Mutations in a nanobody designed against Vibrio cholerae holo-[acyl-carrier-protein] synthase

The starting design is a 115-residue nanobody (VHH) with no reliably placed position on its target, the holo-[acyl-carrier-protein] synthase of Vibrio cholerae serotype O1. All structures and binding outcomes here are computed, not measured.

Target sequence: MIVGLGTDIAEIERVEKALARSGENFARRILTDSELEQFHASKQQGRFLAKRFAAKEAASKALGTGIAQGVTFHDFTISHDKLGKPLLILSGQAAELASQLQVENIHLSISDERHYAMATVILERR

Starting nanobody: QVQLVESGGALVQPGGSLRLSCAASGFSLSKFGGRWYRQAPGKEREWVAGMLPGSKFASYEDSVKGRFTISRDDARNTVYLQMNSLKPEDTAVYYCNVESGTNYWGQGTQVTVSS

Modelled complex:
């Protein structure tokens, strides 16, 4: 049973501009410490960050709050399985809300094109 | 020890050009990028231009777009600011800045645009 759905689109150039202006401070607002290590190793930092931003915005919309009401970007961590499939890990207030919704499965899909990154999140319970 | 050293500031006439340099030591600009700020007398320090690490993407404050160009030489660990069509309003101390856990600033180089 689907209990949440969120989608978000991020313009890569807007993220690149913010990074050029604010540097690592901007990235740290969005990324967890483990994700920040991957960010520094990426050859396309703007695209990397746009995908994570879109994924976390989509996840927060699926919870019904957006990045608000105690839900922060750091409540979400994107990892990958052996095949490279993105996985979404919740903590903090986001995890609390997901528990209240009885979420058992989280589905995350990320796509990008030359100018945009997009993410969709589905929250599922029994 | 992390150091940033700006150079190239001078007195120029309106419409003139200057190239500022910022030589970095103790860290890599290719990993952290580089930014230019300026501070006019009696004003707060303002961002002028910035460049992403590992790419050629650059962004500029609106009043300098089309006149200023930021660039980077990774082999020399140096970031540049090419300033063309200079105006009296561009008069300021120009600072190089990078962030790697902490903000690092140079001592600044004075640019004066006057007749």
């Amino acid at each position: 049973m689907i209990v949440g759905l969120g989608t978000d689109i991020a313009e890569i150039e807007r993220v690149e501009k913010a990074l050029a202006r604010s540097g690592e401070n901007f990235a740290r607002r969005i990324l967890t410490d483990s994700e920040l290590e991957q960010f520094h190793a990426s050859k396309q930092q703007g695209r990397f960050l746009a995908k994570r931003f879109a994924a976390k915005e989509a996840a927060s919309k699926a919870l019904g709050t957006g990045i608000a009401q105690g839900v922060t970007f750091h409540d979400f961590t994107i990892s990958h399985d052996k095949l490279g499939k993105p996985l979404l890990i919740l903590s903090g207030q986001a995890a609390e809300l997901a528990s209240q919704l009885q979420v058992e499965n989280i589905h995350l899909s990320i796509s990008d094109e030359r100018h945009y990154a997009m993410a969709t999140v589905i929250l599922e319970r029994r | 020890q992390v150091q940033l050293v700006e150079s190239g500031g001078a007195l120029v006439q309106p419409g003139g050009s200057l190239r500022l340099s910022c030589a970095a030591s103790g860290f890599s600009l290719s990993k952290f990028g580089g930014r230019w700020y300026r501070q006019a007398p009696g004003k707060e320090r303002e961002w002028v231009a910035g460049m992403l690490p590992g790419s050629k993407f650059a962004s500029y404050e609106d009043s300098v777009k089309g006149r200023f160009t930021i660039s980077r030489d990774d082999a020399r660990n140096t970031v540049y600011l090419q300033m063309n069509s200079l105006k009296p309003e561009d008069t300021a101390v120009y600072y190089c800045n990078v962030e790697s856990g902490t903000n690092y600033w140079g001592q600044g180089t004075q640019v004066t645009v006057s007749s």

Numbering runs sequentially along each chain, not by an antibody scheme. Each candidate mutates the working design, the best nanobody so far, and is compared with it.

1. The first candidate combines P53I in CDR2 with E99R in CDR3; neither original residue has a defined contact. For binding to the target, the pair is predicted to be detrimental. The pose remains uncertain, so contacts offer no explanation.

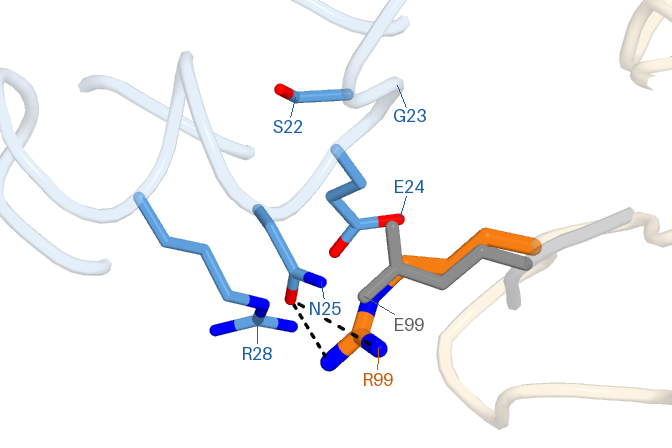
Close-up of E99R with target residues S22, G23, E24, N25 and R28 (old side chain gray, new one orange, target blue). Dashes in these pictures mark polar contacts in a single prediction; a bond that most other predictions lack is treated as absent in the text.

2. P53E in CDR2 is paired with S100I in CDR3, again at positions without known partners. Relative to the working design, this makes a poorer predicted binder. No dependable pose emerges, and the two effects cannot be separated.

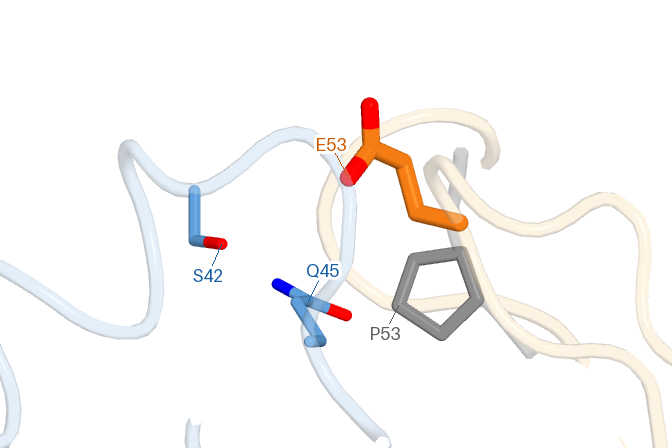
Close-up of P53E with target residues S42 and Q45.

3. F32Y adds a hydroxyl in CDR1 and accompanies E99R, both at sites with no established contact. The candidate is computed to bind worse. Its placement is unresolved, leaving the cause unknown.

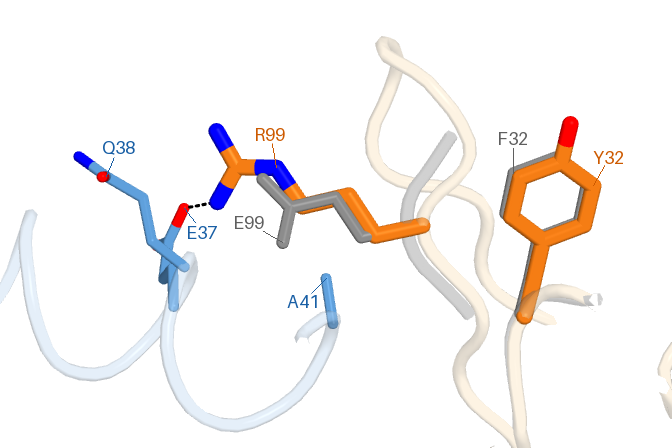
Close-up of E99R and F32Y with target residues E37, Q38 and A41, the old binder laid onto the new pose.

4. G54Y puts an aromatic ring on a CDR2 glycine with no assigned partner. The mutation greatly improves predicted affinity. A well-defined pose appears, with Y54 against target K43. The ring plausibly anchors the loop by covering the lysine's aliphatic stem. This becomes the working design.

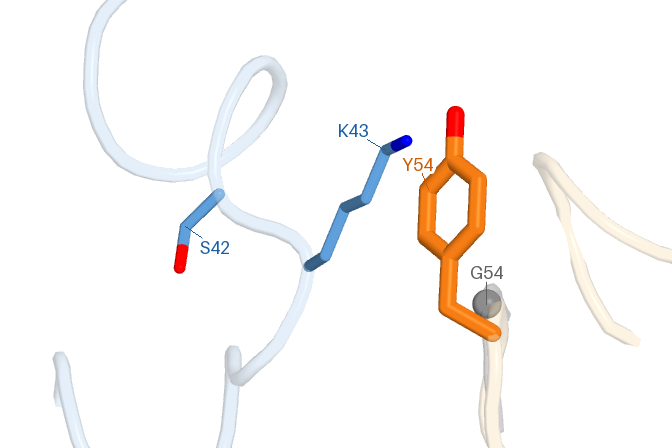
Close-up of G54Y with target residues S42 and K43.

5. E99K reverses the charge of a residue that rests on target E24 and hydrogen-bonds to its backbone, despite their like charges. It is predicted to be strongly detrimental. K99 still touches E24 and gains packing and a hydrogen bond with target N25, but loses the backbone bond and lies near target R28. That loss and the new repulsion probably outweigh any attraction to E24.

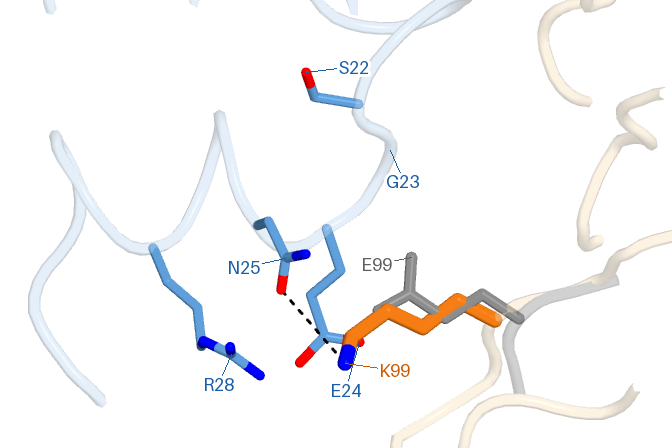
Close-up of E99K with target residues S22, G23, E24, N25 and R28.

6. G50A and F57I both alter CDR2, where G50 grazes target A20 and F57 lies across target E13, E16 and K17. Together they make a much poorer predicted binder. The pose becomes uncertain; crowding at position 50, loss of the ring, or both could be responsible.

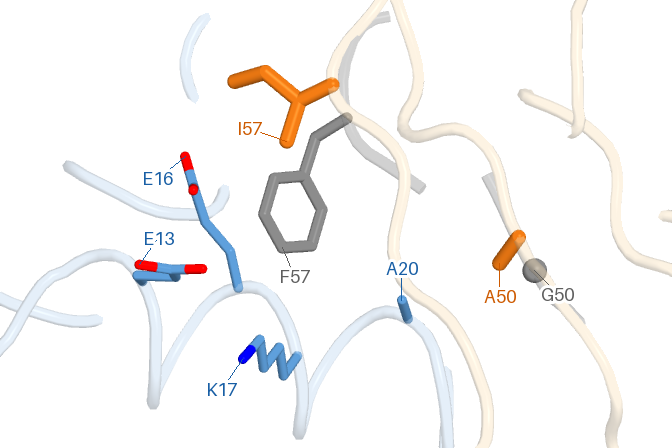
Close-up of F57I and G50A with target residues E13, E16, K17 and A20.

7. F57T replaces the same ring, spanning target E13, E16 and K17, with a small polar side chain. Modelled binding is worse. T57 reaches only E16. Nanobody W47 now packs against K17 and nanobody D62 forms a salt bridge to it, but these apparently cannot replace the ring's broad coverage of the helix.

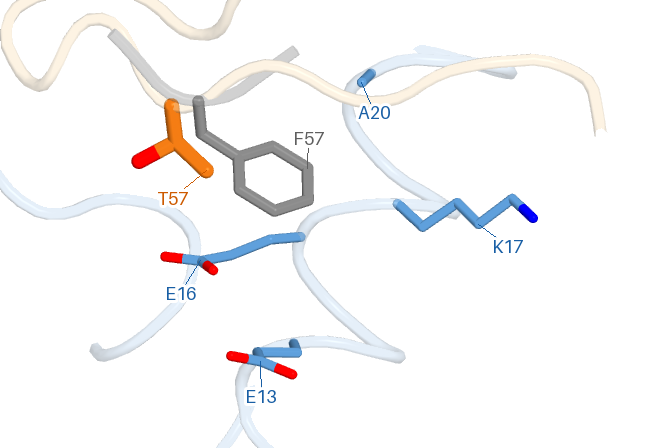
Close-up of F57T with target residues E13, E16, K17 and A20.

8. S59D changes a CDR2 serine touching target K17, while S100R changes a CDR3 serine with no persistent contact. The pair improves predicted affinity. D59 still lies against K17, and R100 finds no stable partner. An acid beside the lysine may help, although no salt bridge appears and neither mutation is tested alone. Both are carried forward.

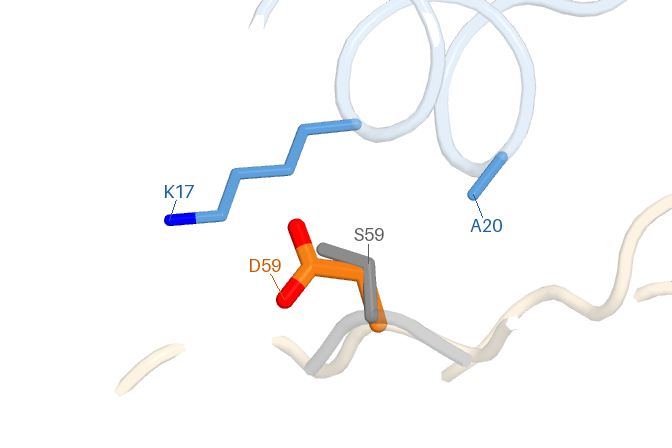
Close-up of S59D with target residues K17 and A20.

9. G33I adds a branched hydrophobic side chain at a CDR1 position with no lasting target contact. It is predicted to be beneficial. I33 packs against target L19 and G23, and nanobody R35 gains hydrogen bonds to the backbone of target R21 and S22. The isoleucine likely fills a gap and settles the nanobody against the end of the helix. It joins the working design.

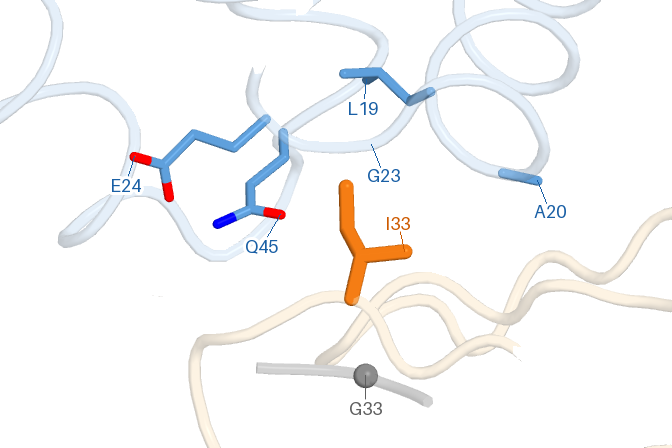
Close-up of G33I with target residues L19, A20, G23, E24 and Q45.

10. F57V puts a small hydrophobic residue in place of the ring covering target E13, E16 and K17. The result is a poorer predicted binder. Like threonine, valine touches only E16, suggesting that this position needs reach and a flat face, not just hydrophobicity.

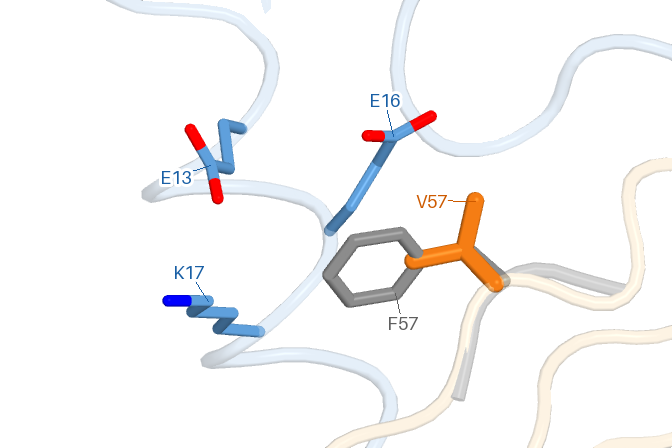
Close-up of F57V with target residues E13, E16 and K17.

11. G50L and S55H enlarge two CDR2 residues, the glycine skimming target A20 and the serine lightly touching target K43 and Q44. Computed binding is far worse, and the nanobody loses its defined placement. Both candidates that enlarge G50 do this, hinting at limited room, but each carries a second mutation.

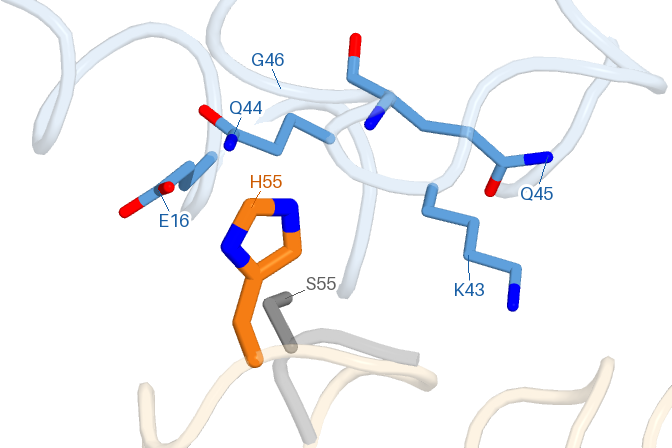
Close-up of S55H with target residues E16, K43, Q44, Q45 and G46.

12. L52P alters the CDR2 leucine seated against target E16, L19 and A20. It weakens predicted affinity. P52 only brushes those residues, and nanobody I33 loses L19. Nanobody R100 gains target H40, while E99 gains target G23 but sits close to the like charge of E24. Proline is probably too short to fill the leucine's place.

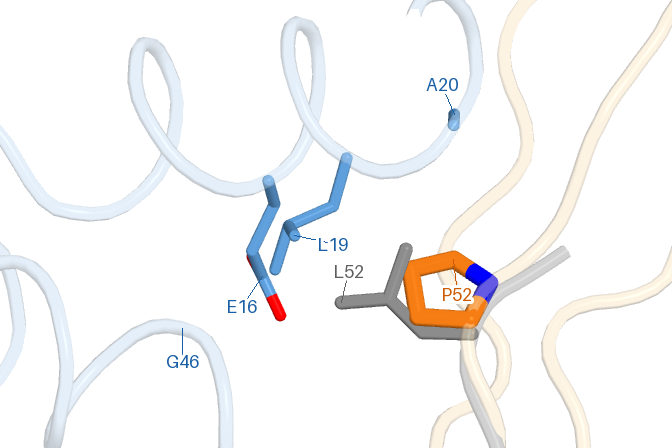
Close-up of L52P with target residues E16, L19, A20 and G46.

13. L52D introduces an acid at the same contact with target E16, L19 and A20. It is predicted to be strongly detrimental, and no reliable pose remains. Aspartate presumably gives up the nonpolar packing while bringing negative charge close to E16.

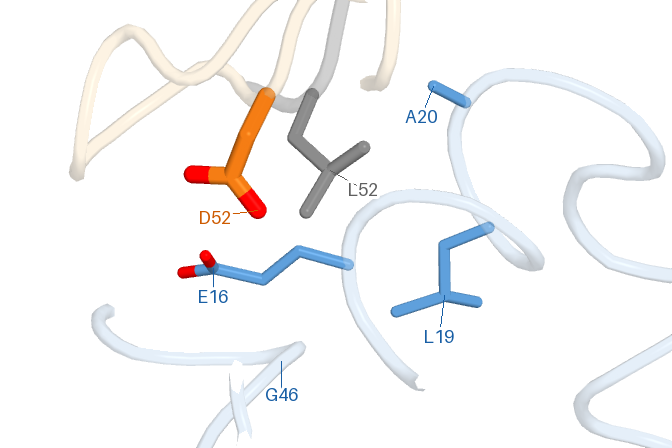
Close-up of L52D with target residues E16, L19, A20 and G46.

14. P53K replaces the CDR2 proline resting on target Q45. Relative to the working design, it makes a much poorer predicted binder. K53 keeps Q45 and adds a hydrogen bond to the backbone of target H40, so the contacts do not explain the drop. Proline's rigidity may hold the loop in shape.

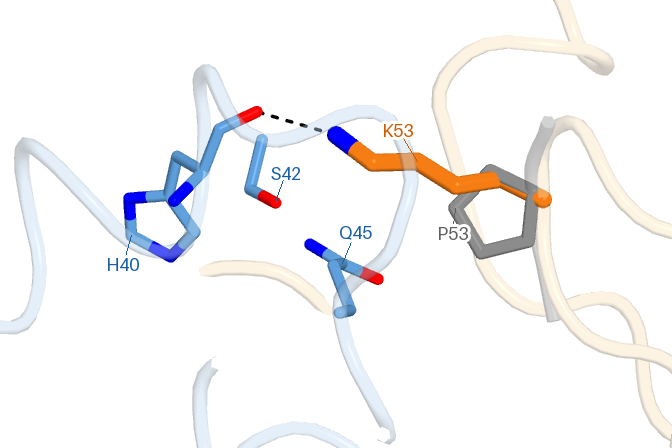
Close-up of P53K with target residues H40, S42 and Q45.

15. L29V in CDR1 and N103E in CDR3 change residues with no sustained target contact. Modelled binding is better. Neither new residue engages the target, but nanobody R100 now packs against target H40 and hydrogen-bonds to its backbone. Nanobody I33 loses L19, and E99 lies near the charge of E24. The benefit seems indirect and cannot be assigned to either mutation. Both are kept.

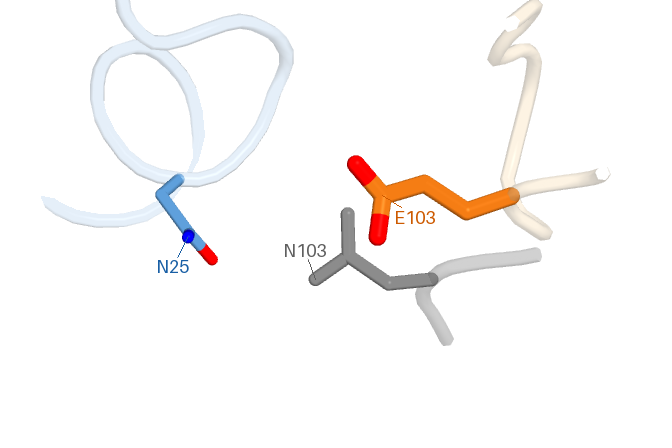
Close-up of N103E with target residue N25.

The best design overall is candidate 15, carrying L29V, G33I, G54Y, S59D, S100R and N103E. It has a confidently modelled interface and is predicted to bind far better than the start.

Final nanobody: QVQLVESGGALVQPGGSLRLSCAASGFSVSKFIGRWYRQAPGKEREWVAGMLPYSKFADYEDSVKGRFTISRDDARNTVYLQMNSLKPEDTAVYYCNVERGTEYWGQGTQVTVSS

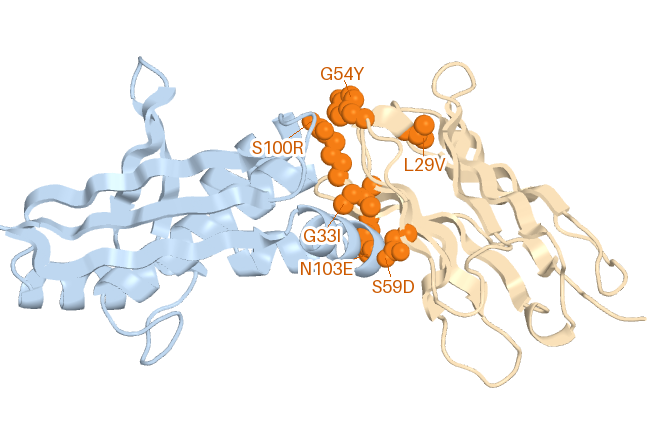
The final complex, with the target pale blue, the nanobody pale orange and side chains that differ from the start as orange spheres.

The predictions favor a binder that covers the target helix from E13 to S22 and reaches the nearby H40, K43 and Q45. In CDR2, they favor aromatic Y54 on target K43, aromatic F57 across E13, E16 and K17, nonpolar L52 against E16, L19 and A20, and rigid P53 on Q45. In CDR1, hydrophobic I33 is favored beside target G23.

Hydrogen bonds to the target backbone complete the modelled interface: nanobody W47 to A20, R35 to R21 and S22, E99 to E24, R100 to H40, and G101 to E24 and H40. Acidic D59 beside target K17 and basic R100 are supported only as a pair.

The predictions disfavor small side chains at nanobody position 57, proline or aspartate at 52, lysine at 53, positive charge at 99 and, less certainly, anything larger than glycine at 50.